User: The target is bacterial dihydrofolate reductase: MSLETTSLVPIRCSVFMALSLDGFIARPDGGLDWLPQPEPGEDYGYTRFIETVDTVLMGRNTFDQVLTFPEYPYADQSVVVLTTRPLALPAHLAGKVQWMQGEPAQILARLAEQGARHVYVDGGETIRRFLRAGLIQDIILTHVPVLLGRGIPLFGDLDGEIPLEHVETVVYTRGLVQSRYRVLLKG
The starting minibinder is: MPRITLRELMRLAREYVLDAKDPETRAEARRFLRRQMRRLSARDRREFRRYLRFLAFQIALFGN

In silico complex, binder last:
Amino acid sequence: MSLETTSLVPIRCSVFMALSLDGFIARPDGGLDWLPQPEPGEDYGYTRFIETVDTVLMGRNTFDQVLTFPEYPYADQSVVVLTTRPLALPAHLAGKVQWMQGEPAQILARLAEQGARHVYVDGGETIRRFLRAGLIQDIILTHVPVLLGRGIPLFGDLDGEIPLEHVETVVYTRGLVQSRYRVLLKG
Amino acid sequence: MPRITLRELMRLAREYVLDAKDPETRAEARRFLRRQMRRLSARDRREFRRYLRFLAFQIALFGN
Repeated sequence: MSLETTSLVPIRCSVFMALSLDGFIARPDGGLDWLPQPEPGEDYGYTRFIETVDTVLMGRNTFDQVLTFPEYPYADQSVVVLTTRPLALPAHLAGKVQWMQGEPAQILARLAEQGARHVYVDGGETIRRFLRAGLIQDIILTHVPVLLGRGIPLFGDLDGEIPLEHVETVVYTRGLVQSRYRVLLKG
Repeated sequence: MPRITLRELMRLAREYVLDAKDPETRAEARRFLRRQMRRLSARDRREFRRYLRFLAFQIALFGN
């Protein structure tokens, strides 16, 4: 009976994030100039990760910024925008993008009904909400070898410790260290 | 004029994405990047698309 609780969440939710060695995802003003510029062909494992993802979950501000790209980047994923307001979509994105509001568990139940199996949970606040709800299965972190000293933390206040199991660590150029963890849910 | 290299276009796209400007400046930069993408070889254009996906990951750090 208790083991069925984790099996009742058919969706895998993953975090894939870069951060400073001291735990920040951005400068206090949101600046990202501290992130390295990859060489052509170098993406620090992002392509391998995103190719396993069928659904990207993001906030409204992130989506609005994505629309400013020279080309829409999510050709092979459904995008779900968390917002309380309906989206006005360009015609070429009809059927590829939807919006939702609600609690993390409700959002995932709807996605599971639609056939989603692997969700990339994106955005610091969304990640924290899903972590607090016990809905994240794995966390992939890339540490950039810099101490920012101040910034926006990836993990804010949590309700307590969340145990993790280390899966693997890969070192990339420029001293980037990427570690994969499985989230251990005690239920 | 000299063809823009993939490396230079990646650098410019990153600057455009990370240095938000007024809407008109952004629209002009977007049109420029689209034009330069069309001048890349098929292989380089595929790599640039991979990079745009990576840039989308970088900006998502602020999504709400």
How does it sit?

Model: Helix 1 runs along the target's Leu32–Pro40 loop, helix 2 covers target Thr68–Glu71, and helix 3 reaches toward target Phe16 and Tyr46. All structures and binding outcomes here are computed, not measured. Mutated residues are the binder's, and the partners they touch are the target's.

User: Take tyrosine in place of Phe54, which touches Pro38, Asp43, Tyr44 and Tyr46, and methionine in place of Phe57, which touches Phe16–Ala18 and Tyr46. Better, worse or tie?

Model: Better, by prediction, and both carry forward. Tyr54 keeps most of the old contacts, while Met57 retains Phe16 and Tyr46. A flexible chain may fit there more easily, though either mutation could be responsible.

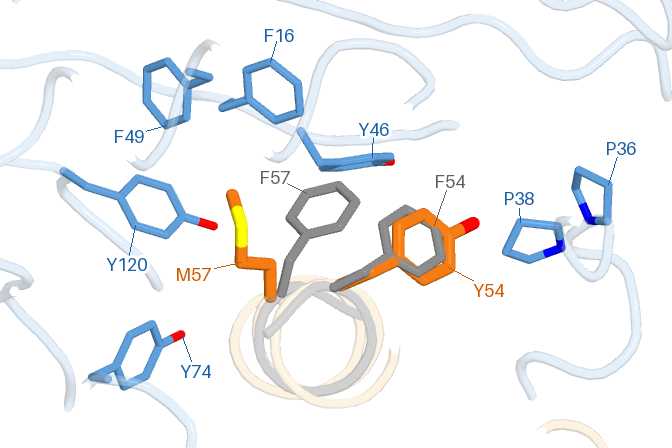
Tyr54 and Met57 near target Phe16 and Tyr46, with old side chains gray, new ones orange and target residues blue. Here and below, any dashes link polar atoms that lie close in one sampled model; the text follows the consensus of the predictions, so the two can differ.

User: Is histidine in place of Met10, with valine in place of Arg34, an upgrade? Met10 rests on Pro38 and Pro40; Arg34 hydrogen-bonds to Pro70's backbone.

Model: No, a large predicted downgrade. His10 turns to Gln37, and valine cannot make the backbone bond. Both proline-bearing loops probably lose grip.

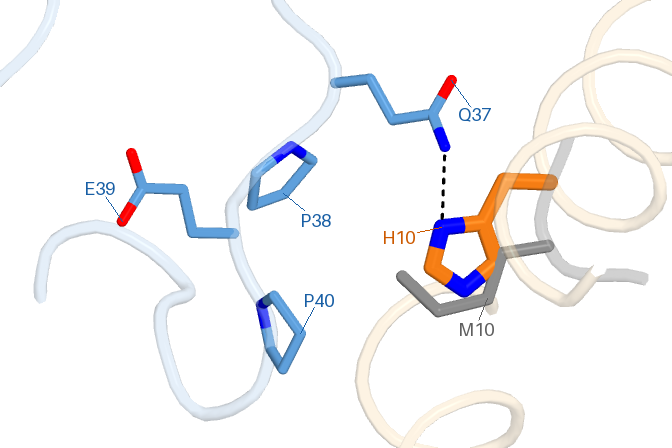
Histidine in place of Met10, beside target Gln37–Pro40.

User: Would leucine in place of Met10, with arginine in place of Leu18, which touches Leu32, raise or lower binding?

Model: Lower it sharply, the prediction says. Leu10 also leaves the prolines for Gln37, and Arg18 moves to Asp29 and Gly31. Lost nonpolar contact is a plausible cause.

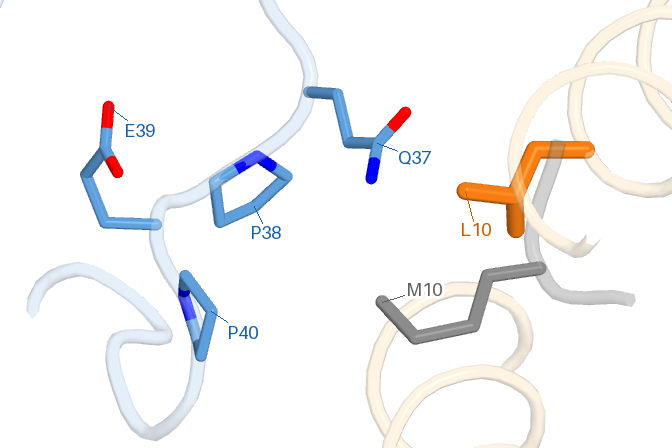
Leucine in place of Met10, beside target Gln37–Pro40.

User: Gln58 touches Leu35, and Phe62 touches Ala26. Are leucine in place of Gln58 and glutamine in place of Phe62 tolerated without loss of affinity?

Model: Yes, predicted affinity even improves, so both stay. Leu58 offers Leu35 a nonpolar partner, while Gln62 touches Leu32 and hydrogen-bonds to Gln65 and Gly30's backbone. Either could explain the gain.

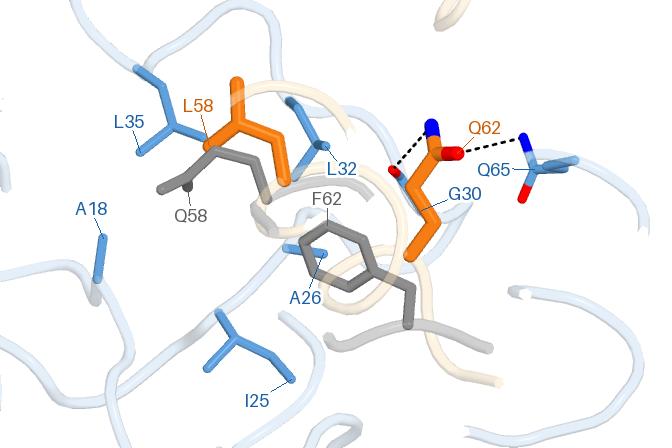
The new Leu58 and Gln62 among target Gly30, Leu32, Leu35 and Gln65.

User: How would you tag threonine in place of Arg11, which grazes Gln37, with lysine in place of Leu52, which lies against Phe69 and Pro70?

Model: Far worse, as modelled. Thr11 stays marginal, and Lys52 forms a salt bridge with Glu71, apparently a poor exchange for hydrophobic packing.

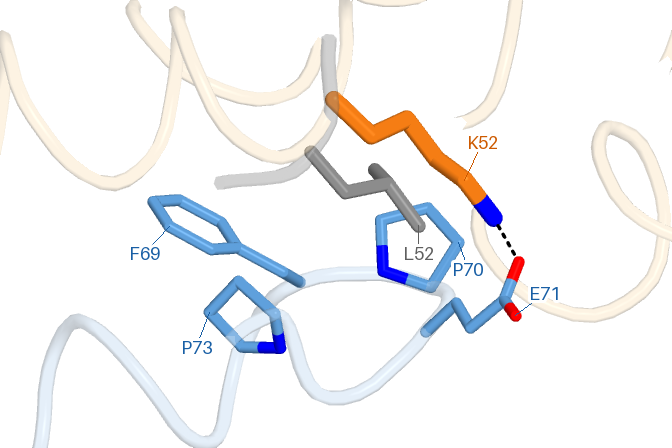
Lysine in place of Leu52, near target Phe69–Glu71.

User: Is arginine in place of Met10, with lysine in place of Arg30, an upgrade? Met10 covers its prolines; Arg30 touches Thr68 and bonds to Phe69's backbone.

Model: No, a predicted downgrade. Arg10 bonds to Pro38's backbone and Lys30 to Leu67's, but binder Leu6 and Arg7 leave Pro40, perhaps loosening helix 1.

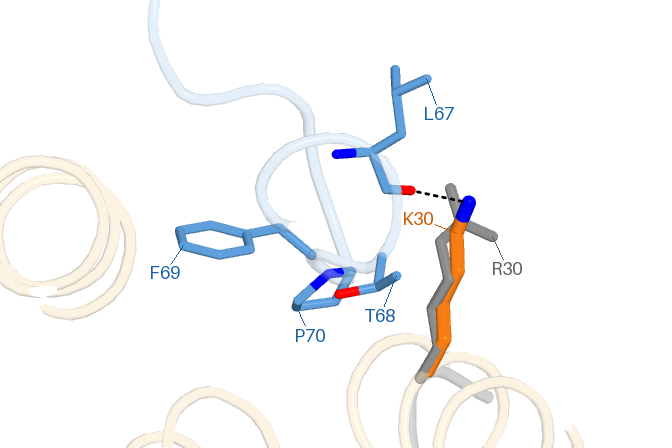
Lysine in place of Arg30, beside target Leu67–Pro70.

User: Tyr51 contacts Gln37 and Pro38; Gln62 contacts Gly30, Leu32 and Gln65. Would arginine in place of each raise or lower binding?

Model: A steep drop is expected. Arg51 only skims Pro38–Pro40, and Arg62 keeps just Gly30. The long, charged chains seem to fit less snugly.

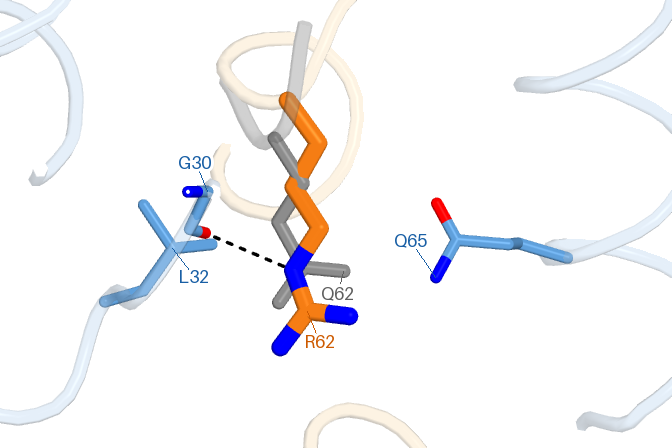
Arginine in place of Gln62, near target Gly30, Leu32 and Gln65.

User: Arg14 bonds to Gln37 and the backbones of Leu32, Leu35 and Pro36; Leu58 touches Leu35. Are glutamate in place of Arg14 and tyrosine in place of Leu58 tolerated?

Model: No, much predicted affinity is lost. Tyr58 still meets Leu35, but Glu14 holds only Gln37. Glutamate cannot donate hydrogen bonds to backbone carbonyls, and reduced contact with this loop probably hurts.

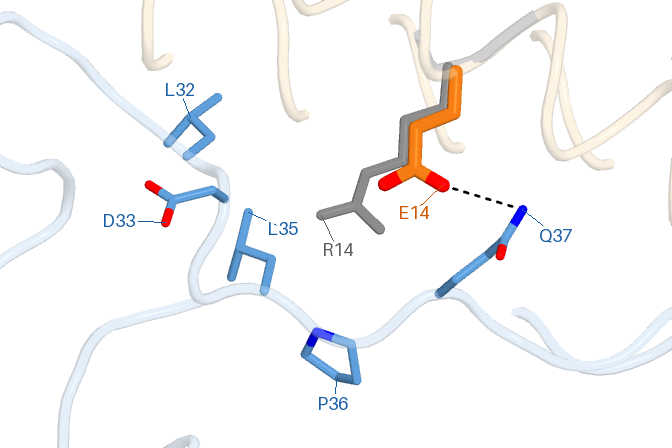
Glutamate in place of Arg14, near target Leu32 and Leu35–Gln37.

User: Both Leu33 and Arg34 lean on Pro70. With glutamine in place of Leu33 and phenylalanine in place of Arg34, is the design better, worse or tied?

Model: Worse, by prediction. Gln33 keeps Pro70, but Phe34 hardly reaches it. As with valine, the missing backbone bond may matter.

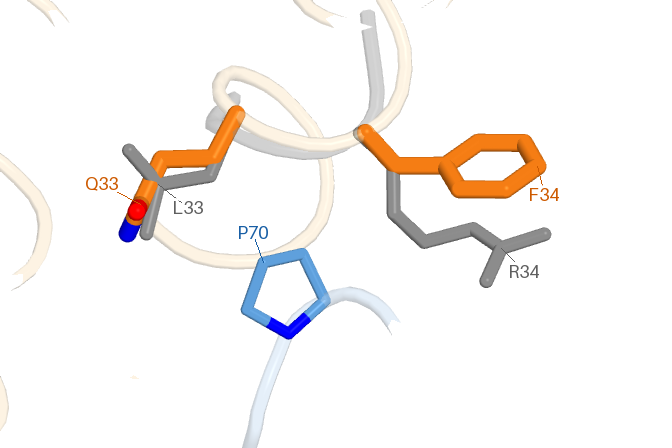
The new Gln33 and Phe34 beside target Pro70.

User: Is histidine in place of Arg11, with arginine in place of Phe48, an upgrade? The originals just brush Gln37 and Pro70, respectively.

Model: No, a large computed downgrade, although His11 reaches Pro40 and Arg48 pairs with Glu71. Contacts shift elsewhere too, but none clearly explains the drop.

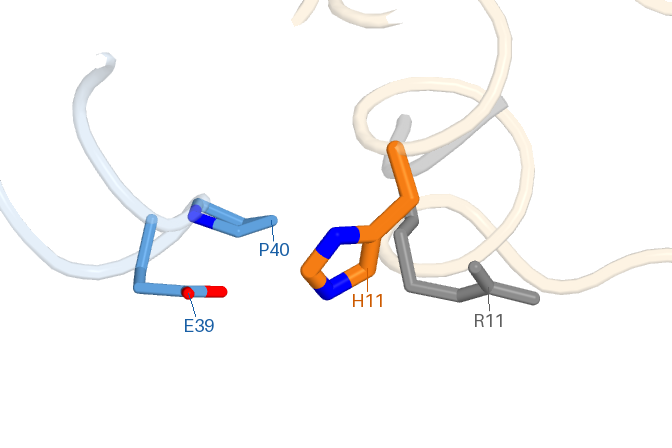
Histidine in place of Arg11 near target Glu39 and Pro40, with the old binder overlaid on the new pose.

User: Would tyrosine in place of Arg30, on Thr68 and Phe69, with phenylalanine in place of Leu58, on Leu35, raise or lower binding?

Model: Lower it, as modelled. Tyr30 gains Gln65 and Pro70 but drops the bond to Phe69's backbone. Phe58 adds Leu32, while binder Arg14 loses several loop contacts, possibly through crowding.

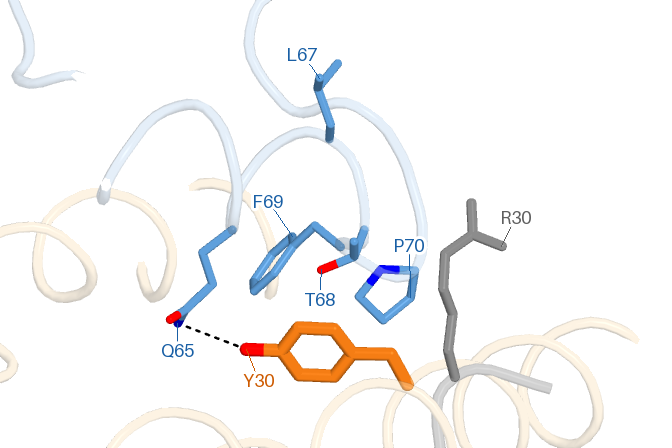
Tyrosine in place of Arg30, near target Gln65 and Thr68–Pro70.

User: Are alanine in place of Glu47, which grazes Gly41, and phenylalanine in place of Arg53, which touches Pro73, tolerated?

Model: No, predicted affinity falls. Ala47 has no steady partner, while Phe53 nestles among Tyr46, Ile50, Pro73 and Tyr74. That added packing leaves the loss unexplained.

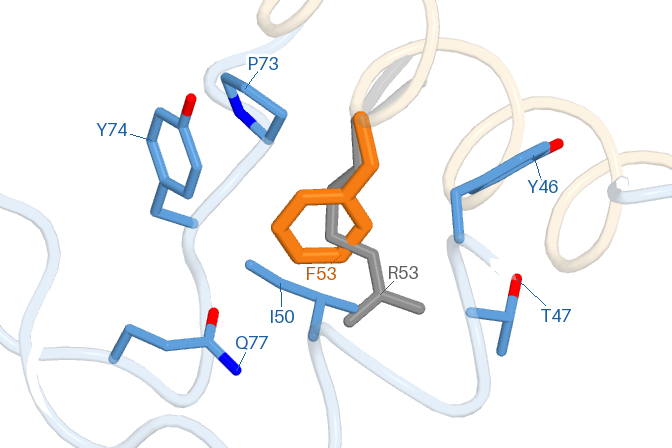
Phenylalanine in place of Arg53, among target Tyr46, Ile50, Pro73 and Tyr74.

User: Tag this design: tryptophan in place of Arg14, phenylalanine in place of Asp19 and glutamine in place of Leu61. Arg14 bonds along Leu32–Gln37, Asp19 lacks a steady partner, and Leu61 touches Met17, Ile25 and Leu32.

Model: Better, by prediction, making it the best design so far. Trp14 lies across Leu35–Pro38, and Phe19 reaches Leu32 and Asp33. Gln61 keeps Met17 and Ile25 while bonding to the backbones of Ala18 and Ile25. Broad aromatic packing may replace arginine's bonds, and the amide may satisfy backbone polar groups, but no mutation earns credit alone.

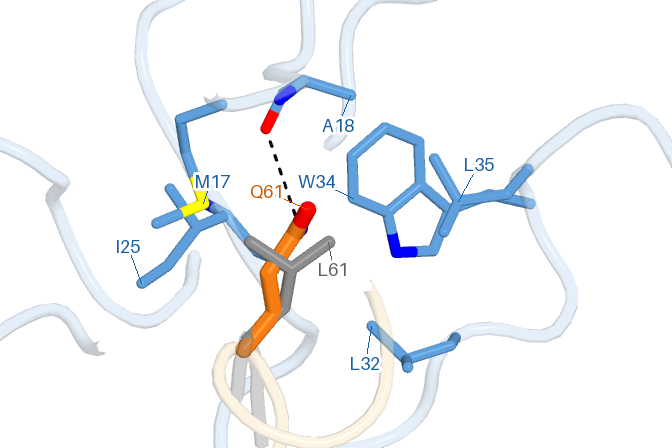
Glutamine in place of Leu61, near target Met17, Ala18 and Ile25.

User: Is methionine in place of Leu52, on Phe69 and Pro70, with alanine in place of Arg53, now on Ile50 and Tyr74, an upgrade?

Model: No, a predicted downgrade. Met52 adds Pro73, and Ala53 trades Ile50 for Tyr46. Binder Tyr54, Ile59 and Ala60 each lose contact, suggesting that helix 3 seats less well.

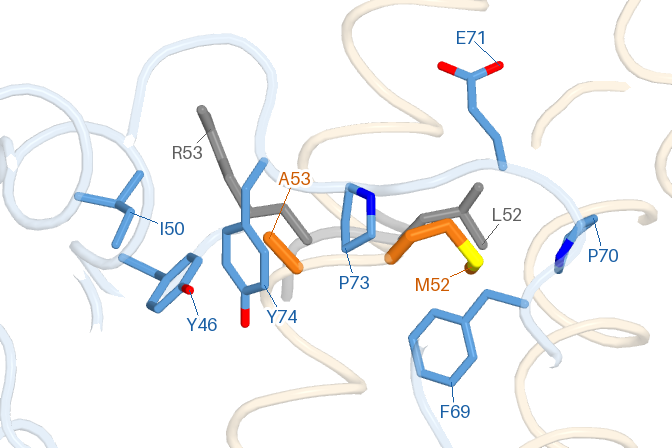
The new Met52 and Ala53 near target Tyr46, Phe69 and Tyr74.

User: Consider tyrosine in place of Arg30, phenylalanine in place of Met37 and glycine in place of Asn64. Arg30 holds Thr68 and Phe69, Met37 touches Pro70 and Glu71, and Asn64 skims Asn61 and Thr62. Would binding rise or fall?

Model: It is expected to fall. Tyr30 again lacks the backbone bond, Phe37 loses Pro70, and Gly64 grazes Gly123. A weaker hold by helix 2 is plausible.

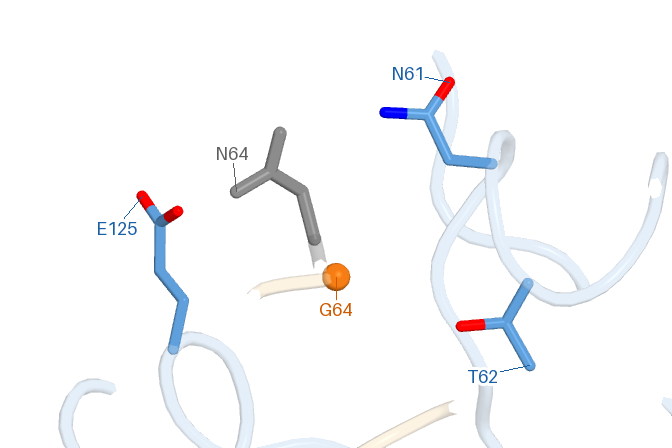
Glycine in place of Asn64, near target Asn61, Thr62 and Glu125.

User: Is glycine in place of Asn64 tolerated alongside aspartate in place of Arg11, which now rests on Gln37?

Model: Yes, with predicted affinity about unchanged, so neither is adopted. Asp11 hydrogen-bonds to Gln37, and Gly64 remains peripheral. This hints that the previous loss comes from helix 2.

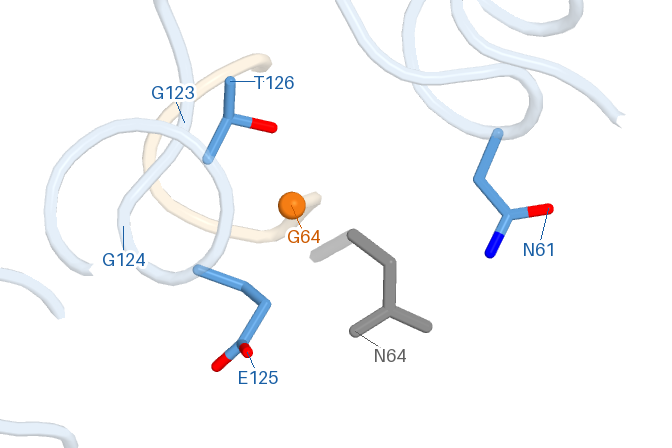
Glycine in place of Asn64, near target Gly123–Glu125.

User: What about isoleucine in place of Leu33, on Pro70, with serine in place of the loosely held Asn64: better, worse or tie?

Model: A predicted tie, leaving the best design so far unchanged. Ile33 preserves the Pro70 contact. Ser64 touches Asn61 and bonds to Thr62, perhaps worth little at a chain end.

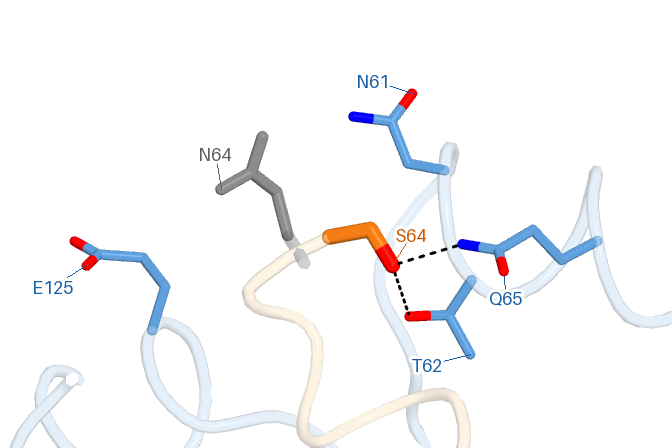
Serine in place of Asn64, beside target Asn61 and Thr62.

User: Is it an upgrade to put methionine in place of Arg11, glutamine in place of Trp14 and histidine in place of Met37? The originals touch Gln37, Leu35–Pro38 and Pro70–Glu71, respectively.

Model: No, a computed downgrade. Gln14 holds only Gln37, while Met11 and His37 make glancing contact. Thinner packing on both loops is the likely cost.

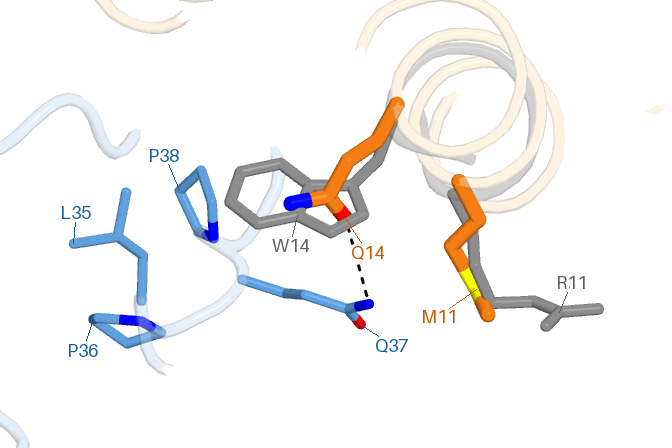
The new Gln14 and Met11 beside target Leu35–Pro38.

User: Which design is best overall, and what does this target want?

Model: The best has a confidently modelled interface and is predicted to bind far better than the start: MPRITLRELMRLAWEYVLFAKDPETRAEARRFLRRQMRRLSARDRREFRRYLRYLAMLIAQQGN

It carries Trp14, Phe19, Tyr54, Met57, Leu58, Gln61 and Gln62.

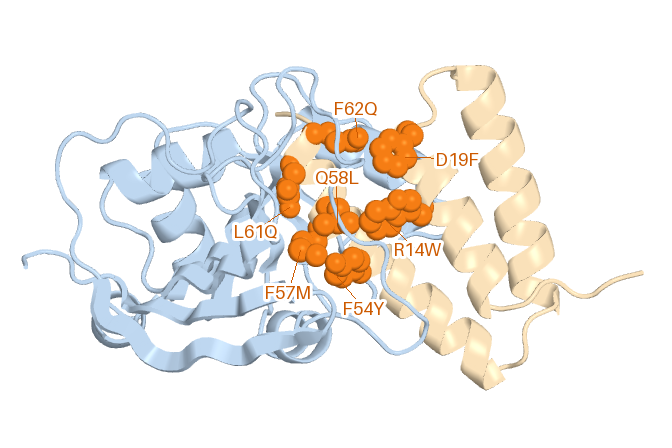
The final complex, with the target pale blue, the binder pale orange and side chains that differ from the start as orange spheres.

The predictions favor a largely hydrophobic helix 3: Leu52 on target Phe69 and Pro70, Tyr54 and Met57 around target Tyr46, and Leu58 on target Leu35. Near its end they favor glutamines at 61 and 62, with Gln61 bonding to target backbone. Along the target's Leu32–Pro40 loop, they favor Met10 and broad aromatic surfaces at 14, 19 and 51. On helix 2, they favor Arg30 and Arg34 bonding to the backbones of target Phe69 and Pro70, with Met37 alongside. Binder position 64 looks permissive.

They disfavor replacing Met10 or arginines 30, 34 and 53, putting shorter polar residues at 14 or aromatics at 58, and adding positive charge at 51, 52 or 62. Because the mutations come in groups, each single-position preference remains an inference.